Designing a nanobody against a phosphotransferase EIIB domain

The target is a phosphotransferase system EIIB component type 2/3 domain-containing protein from Bacillota: MKKQYFIFVCCGAGKLTSYMAAEGLKSGLKERGWDVKKQIKIEHGLINDVPRYSDKIDILVSSTNYTRKHAFPVVNGIAFVMQNEEDEIKCIDEVEAYLKEIIEKENS

The starting nanobody, numbered sequentially: QVKLEESGGGSVQTGGSLRLTCAASGRSFSLYDMGWFRQAPGKEREFVSGINFNGAITGYADSVKGRFTISRDNAKNTVDLQMNSLKPEDTAIYYCAAGTLSRPLPPEEYYDYWGQGTQVTVSS

Computed backbone of the complex, before any changes:
């Protein structure tokens, strides 16, 4: 069974903004050749939803500070809320770098 | 960290073909996006072709579309550039490059590791 990587996307402003950020991330990873249906699972929600998924999250993308104890990397997602194309590209770069780092560690 | 070595260069006549191979050493080759660049004397290095880490996406400079084909073999840690219908304008040193970030139209700064290059000369 092929491993699927779980990315949770949250914003402090509400479910619509986290949904839009998740869709932007999904589109960006797809443009880079990632299989966003089988290989990557992207869900969105509120920052208070994060503890429910804490043991499943591979990467958290958050537009607000996340200070609870966690084992996953956190990427700042504010660029998707601010709709700054250059900064969105940097955010997608960071997520991709973490995905490849995780895969590399699994192959070691 | 990956080390890259190009091979397969040489001299051919116009209309001929060459196959370049880039051999990678190091771990995790299947996570690197790969590209071919070339530099003719007195010119800046230019993008030729690229292929992403899993081979799902390929790209070509307009000057080589339809004549060059990029492919990769992650089991052998190689990237190939099949060059057909060669022209004198294709004369250059060809470089293999590797990077970890995927982007459309990969600019040169996108690649972190470079081979030493292999000469391709196309005579009239």
């Amino acid at each position: 069974m092929k491993k699927q990587y779980f990315i949770f996307v949250c914003c402090g402003a509400g479910k619509l903004t986290s949904y839009m950020a998740a869709e932007g991330l999904k589109s960006g990873l797809k443009e880079r050749g990632w299989d966003v249906k089988k290989q990557i699972k992207i869900e969105h929600g509120l920052i208070n939803d994060v503890p429910r998924y804490s043991d499943k999250i591979d990467i958290l993308v958050s537009s607000t500070n996340y200070t609870r104890k966690h084992a996953f990397p956190v990427v700042n997602g504010i660029a998707f809320v601010m709709q700054n194309e250059e900064d969105e590209i940097k955010c997608i770069d960071e997520v991709e770098a973490y995905l490849k780092e995780i895969i590399e560690k699994e192959n070691s | 960290q990956v080390k890259l070595e190009e091979s397969g260069g040489g001299s051919v006549q116009t209309g001929g073909s060459l196959r370049l191979t880039c051999a990678a050493s190091g771990r995790s080759f299947s996570l690197y996006d790969m590209g071919w660049f070339r530099q003719a004397p007195g010119k800046e290095r230019e993008f030729v072709s690229g292929i992403n880490f899993n081979g799902a996406i390929t790209g070509y400079a307009d000057s080589v579309k339809g004549r060059f084909t990029i492919s990769r073999d992650n089991a052998k840690n190689t990237v190939d550039l099949q060059m057909n219908s060669l022209k004198p304008e294709d004369t250059a040193i060809y470089y293999c490059a590797a990077g970890t970030l995927s982007r459309p139209l990969p600019p040169e700064e996108y690649y972190d590791y470079w081979g030493q290059g292999t000469q391709v000369t196309v005579s009239s």

Every structure and effect on binding here is a computational prediction, not a measurement.

Problem. What does S28A+S102N+R103S do to the starting binder?

Solution. Predicted binding is reduced. Originally, S28 in CDR1 rests against target E104. In CDR3, S102 hydrogen-bonds to target R32 and E96, while R103 packs against target I89 and forms a salt bridge with D93. Serine cannot supply that positive charge, a plausible cost, but the variant has no reliable placement to confirm it. The starting design remains the incumbent.

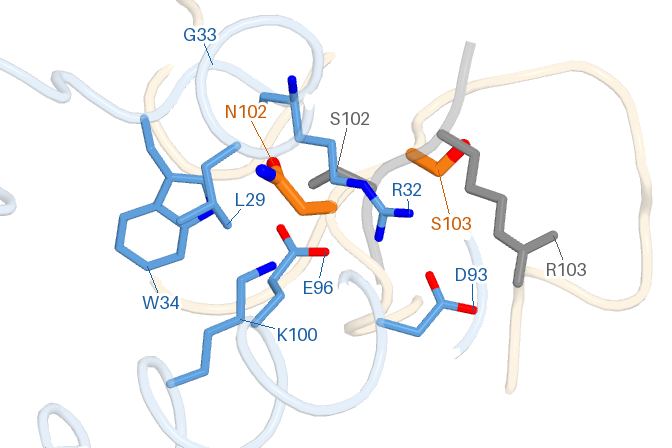
S102N+R103S near target R32, D93 and E96, with old side chains gray, new ones orange and target residues blue. Only one of the repeated predictions is pictured each time, with dashes for its possible hydrogen bonds; the text counts only contacts that most of the models share.

Problem. How does the binder take L31I+F53W, which keeps both positions hydrophobic?

Solution. It becomes a poorer predicted binder, and the incumbent stays. L31 in CDR1 lies against target K100, I103 and E104, its backbone hydrogen-bonding to K100. F53 in CDR2 packs against target W34 and K100. Isoleucine branches earlier and tryptophan is larger, so shape may matter here, though the model cannot settle on a pose.

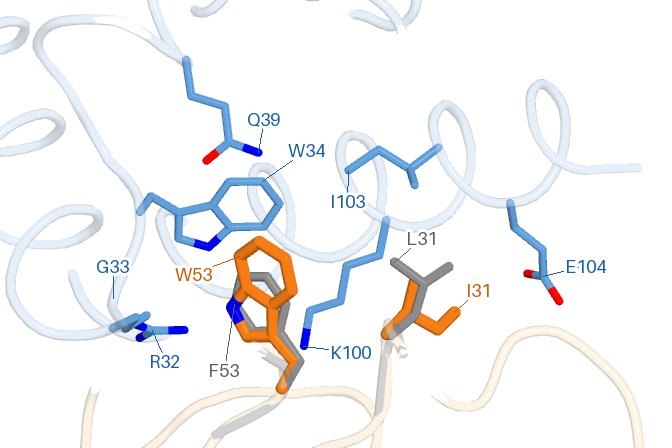
L31I+F53W near target W34, K100, I103 and E104.

Problem. What follows from F53Y+I57V, both in CDR2?

Solution. The pair is expected to hurt and is dropped. Tyrosine adds a hydroxyl to the ring that meets target W34 and K100, while valine shortens a side chain resting on target R32 and G33. With the variant's position uncertain, the contacts cannot say which is responsible.

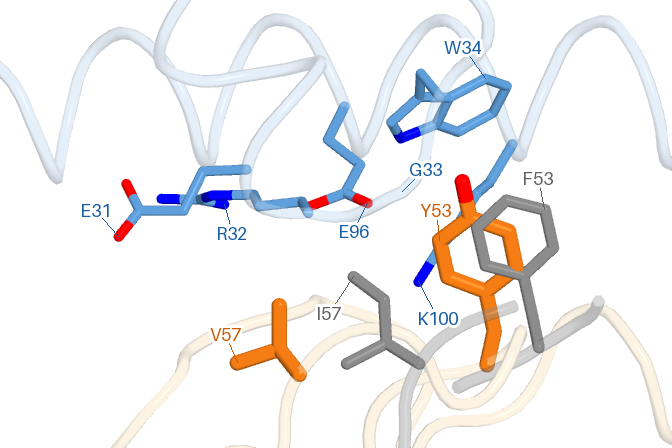
F53Y+I57V near target R32, G33, W34 and K100.

Problem. Where does L101F+Y110R, in CDR3, take the design?

Solution. Predicted affinity increases, and this becomes the incumbent. L101 packed against target D93; in a shifted pose, F101 lies against target K100, E101 and E104, whose aliphatic stems may suit a broad ring. Neither residue at binder position 110 makes lasting contact, yet the round cannot separate the replacements. Binder N54 gains a hydrogen bond to the target R32 backbone, while binder S28, I57 and T100 lose their respective contacts with target E104, G33 and K100.

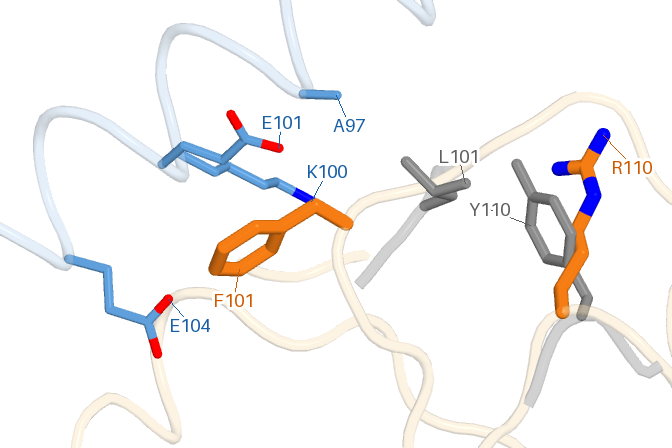
L101F+Y110R with target A97, K100, E101 and E104.

Problem. What happens with the more polar F53R+I57Q+F101H?

Solution. Predicted binding falls sharply, leaving no dependable pose, and the incumbent holds. Binder F53 and F101 both packed against target K100, and I57 against target R32. Giving up so much nonpolar surface probably costs packing, and arginine at 53 could also repel the target lysine.

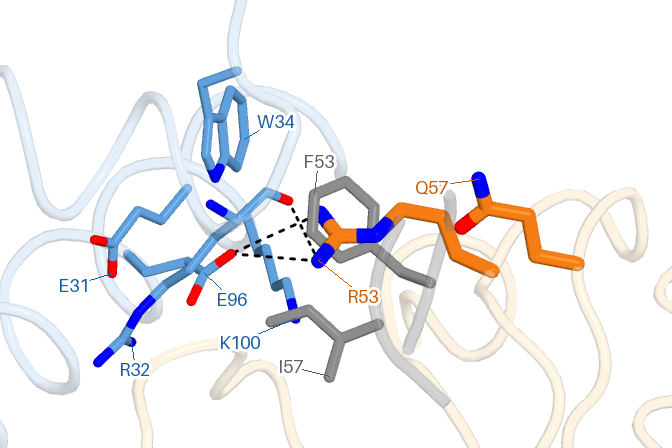
F53R+I57Q near target R32, W34 and K100.

Problem. What should we expect of R27P+Y32H+F53D?

Solution. By the model, this variant is far less likely to bind, and it is discarded. In CDR1, R27 only grazed target N107 and S108, and Y32 grazed target E104. Aspartate at 53 might pair with target K100 but cannot cover W34 as a ring does. Proline could also distort CDR1; no trustworthy structure emerges to decide.

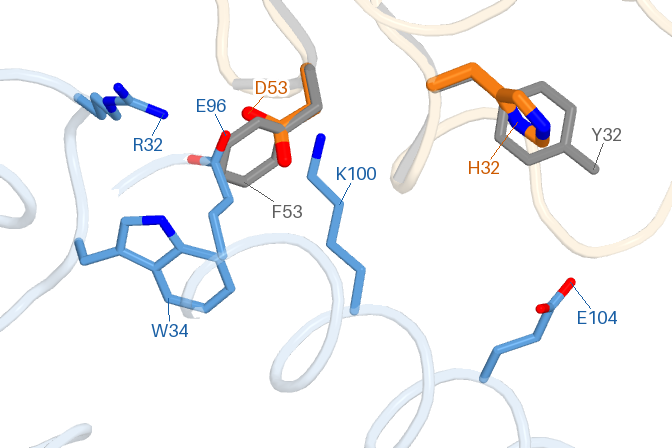
Y32H+F53D near target W34, K100 and E104.

Problem. How do the larger side chains of A56H+R103W fare?

Solution. Predicted affinity drops steeply, so the incumbent is kept. A56 in CDR2 skims target E31, R32 and G33, and binder R103 now forms its salt bridge with target E101. Tryptophan forfeits that pairing and histidine may crowd the target, though the variant cannot be placed well enough to check.

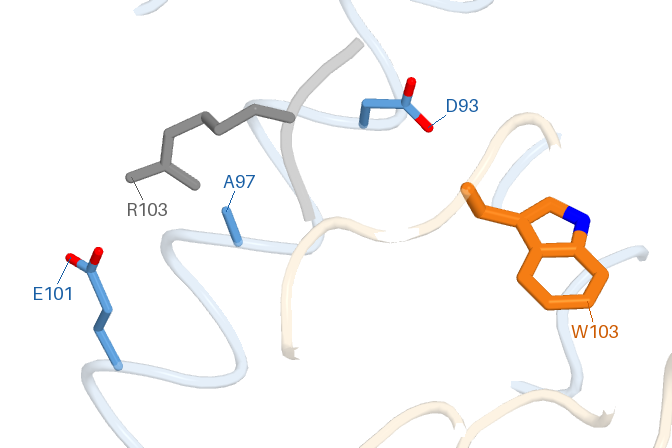
R103W near target D93, A97 and E101.

Problem. What comes of I57V+P106K?

Solution. Predicted binding is improved, and both replacements carry forward. Binder I57 packed against target R32, whereas V57 merely brushes E31 and R32. Position 106 in CDR3 has no consistent contact before or after, so contacts do not explain the gain. Valine is evidently tolerated here, which casts suspicion on F53Y in round 3, although the background differs.

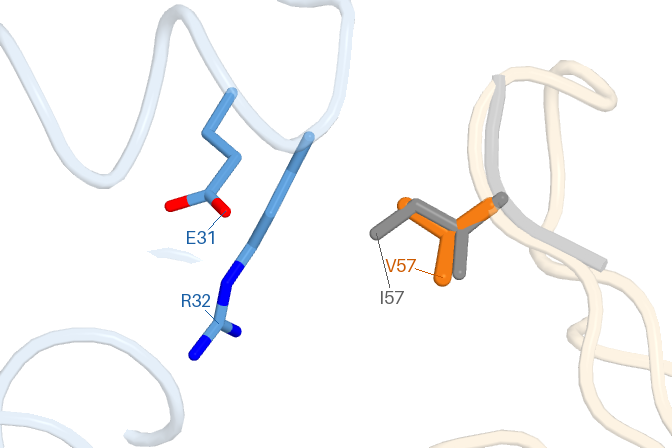
I57V beside target E31 and R32.

Problem. What is the effect of Y32R+T100Q+P104R?

Solution. The result is a better predicted binder and the new incumbent. In CDR3, T100 hardly reached target K100, but the longer Q100 packs against target D93 and hydrogen-bonds to its backbone. P104 had no stable partner; R104 forms salt bridges with target E31 and E85 and rests on I89. Binder position 32 gives up its faint contact with target E104.

The pose moves: binder S28 packs against and hydrogen-bonds to target E104, L105 meets target I89, and N54 loses its bond to the target R32 backbone. Reaching the target's acidic helical surface plausibly helps, though no replacement is tested alone.

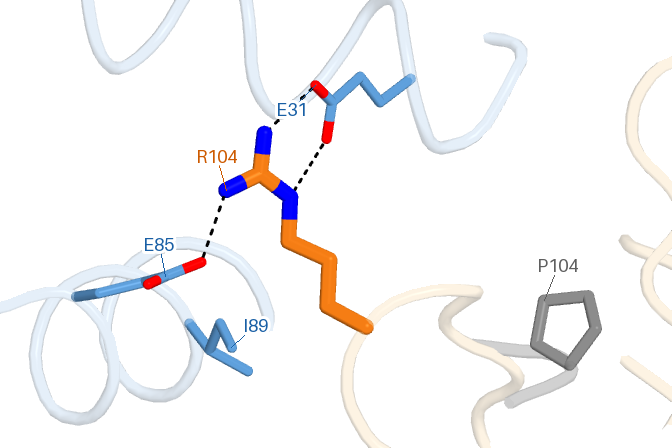
P104R with target E31, E85 and I89.

Problem. How does the design respond to L31D+S102E+R110H?

Solution. These replacements are expected to hurt badly and are not retained. Binder R110 by now forms a salt bridge with target D93, despite lying near target R32, and mostly neutral histidine would be a weak substitute. Aspartate at 31 puts negative charge where leucine packed against target I103 and E104. Binder S102 only brushed target R32. The variant's pose is unresolved, so these costs are inferred.

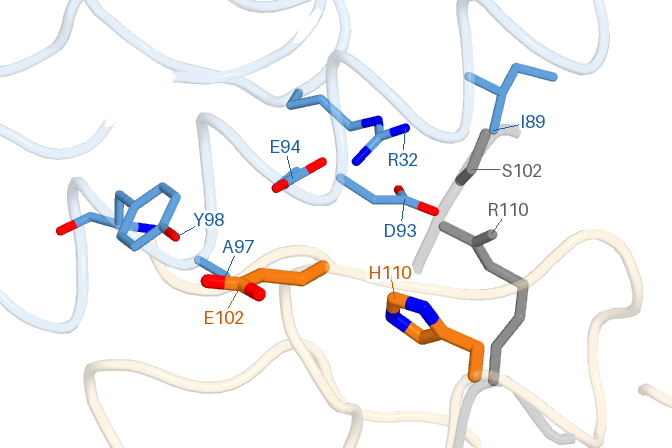
S102E+R110H near target R32, I89 and D93.

Problem. What about L31S+D33I+V57T?

Solution. Predicted binding is greatly reduced, with no convincing complex, and the incumbent stands. D33 in CDR1 forms a salt bridge with target K100, although it also sits near the like-charged target E96. Isoleucine removes both attraction and repulsion, and serine at 31 offers little to pack against target I103. Either seems likelier to matter than threonine at 57, where contact was marginal.

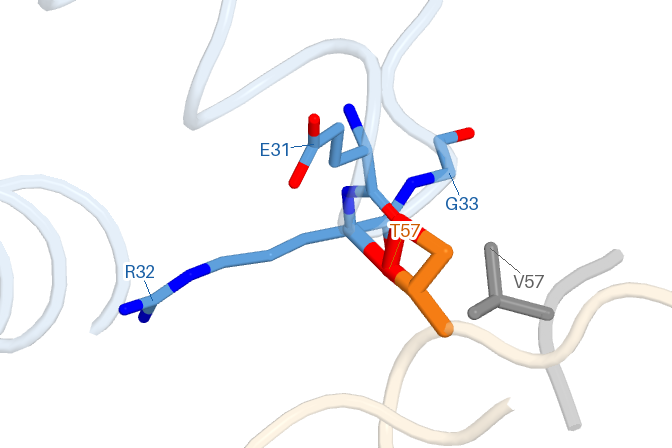
V57T near target E31, R32 and G33.

Problem. Where does D33P+F53W+Q100S leave us?

Solution. We get a much poorer predicted binder and keep the incumbent. Proline cannot make the salt bridge to target K100, tryptophan enlarges the ring against target W34, and serine is probably too short to reach target D93 as glutamine does. Lacking a credible pose, we cannot apportion the loss.

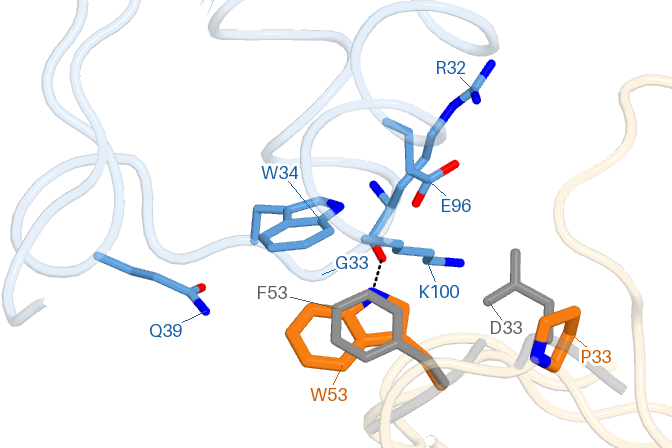
D33P+F53W near target W34, E96 and K100.

Problem. What does L105S+P107L, in CDR3, bring?

Solution. The model finds this design more likely to bind, and it takes over as incumbent. Serine abandons the packing of L105 against target I89, which binder R104 also leaves, and position 107 makes no persistent contact either way. However, binder Q100 gains a hydrogen bond to target E96, and S102 settles against target R32. The benefit may be indirect, through a reshaped loop.

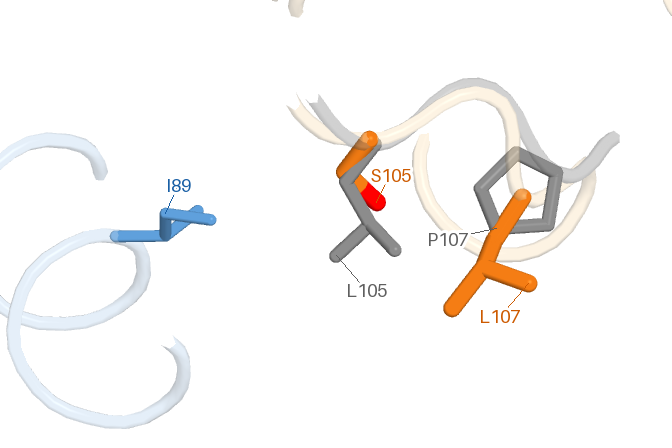
L105S+P107L with target I89.

Problem. How does L31I+V57Y+S102L turn out?

Solution. Predicted affinity decreases heavily, and the variant is set aside. Isoleucine again alters the shape that fits target I103 and E104. Tyrosine at 57 and leucine at 102 both add bulk near target R32, where valine touched lightly and serine packed. Crowding is possible, but the model offers no firm arrangement to inspect.

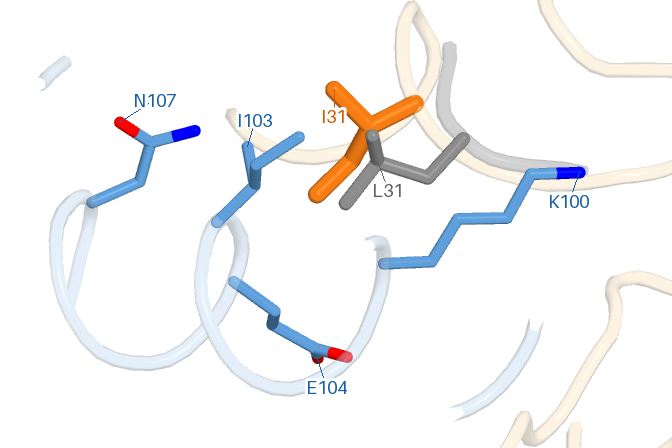
L31I near target K100, I103 and E104.

Problem. What results from L31N+D33Y, both in CDR1?

Solution. A large loss of predicted binding keeps the incumbent in place. Both original residues engage target K100, L31 through its backbone and D33 through its charge. Tyrosine is uncharged, and asparagine is a polar substitute for leucine against target I103. That likely weakens this patch, though the new contacts cannot be established.

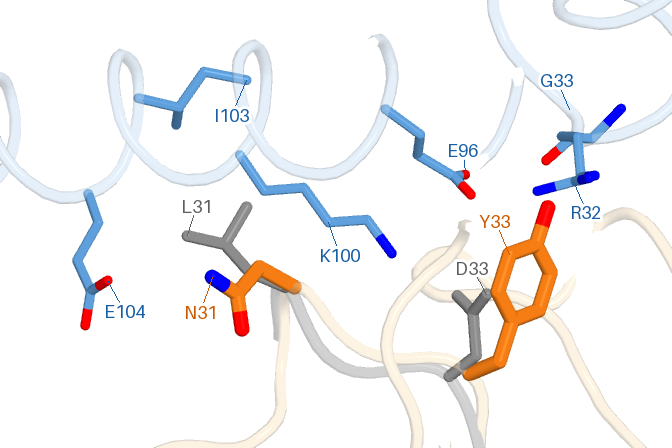
L31N+D33Y near target E96, K100, I103 and E104.

Problem. What do we make of D33P+S105G?

Solution. The variant is far less likely to bind, by the model, which cannot position it reliably; the incumbent remains. Binder S105 had no regular target contact, so suspicion falls on losing the salt bridge from D33 to target K100. Still, proline could strain CDR1 and glycine could loosen CDR3.

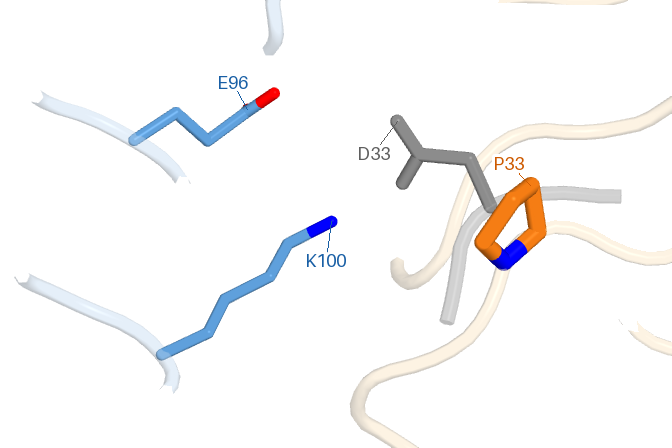
D33P near target E96 and K100.

Problem. What does R104Y+R110Q do in CDR3?

Solution. Predicted binding is sharply reduced, and the incumbent is retained. The salt bridges from R104 to target E31 and E85 and from R110 to target D93 disappear, and neither new residue finds a steady partner. The pose shifts, and binder Q100 loses target D93 and E96. Together, the arginines appear to hold CDR3 against this acidic surface.

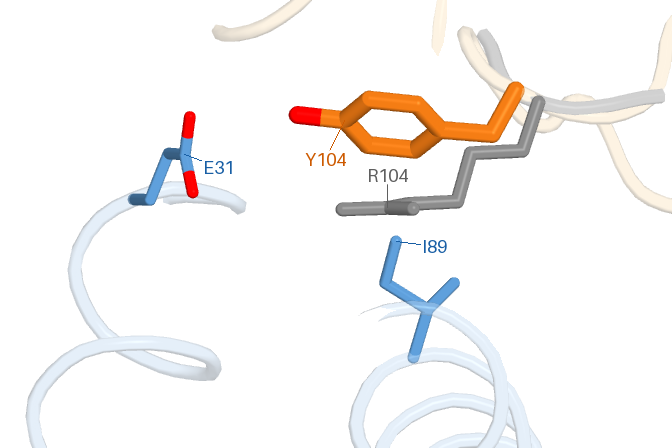
R104Y with target E31 and I89.

The best design is the round 13 incumbent, a far better predicted binder than the start, with a confidently modelled interface. It carries Y32R+I57V+T100Q+L101F+P104R+L105S+P106K+P107L+Y110R: QVKLEESGGGSVQTGGSLRLTCAASGRSFSLRDMGWFRQAPGKEREFVSGINFNGAVTGYADSVKGRFTISRDNAKNTVDLQMNSLKPEDTAIYYCAAGQFSRRSKLEERYDYWGQGTQVTVSS

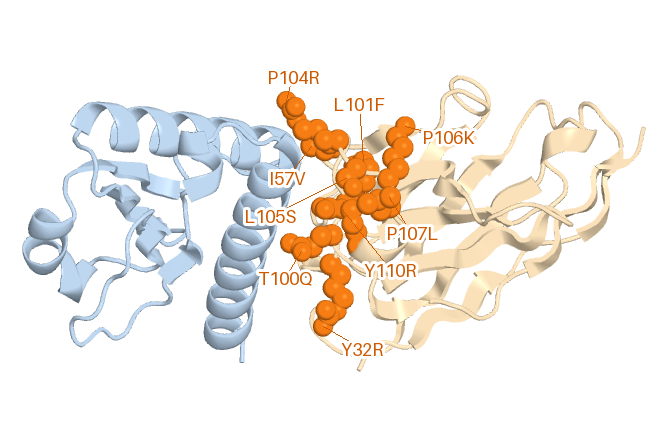
The final complex, with the target pale blue, the binder pale orange and side chains differing from the start as orange spheres.

What does this target want? The predictions favor surrounding its helical K100 with binder L31, D33 and F53: a leucine that also packs against target I103 and E104, an acid for the salt bridge, and a phenyl ring that also meets W34 in the target's loop. Every variant altering any of these fares worse, though always with other replacements present. Small polar residues complete this region, with binder S28 hydrogen-bonding to target E104, and N52 and N54 to the backbone of target R32 and G33.

In CDR3, the predictions favor arginine at 104 for target E31 and E85, arginine at 110 for D93, glutamine at 100 for D93 and E96, and a small serine at 102 against target R32. Packing on target I89 appears dispensable. They argue against removing those charges, adding bulk beside target R32, or assuming that a similar side chain will serve at binder position 31 or 53.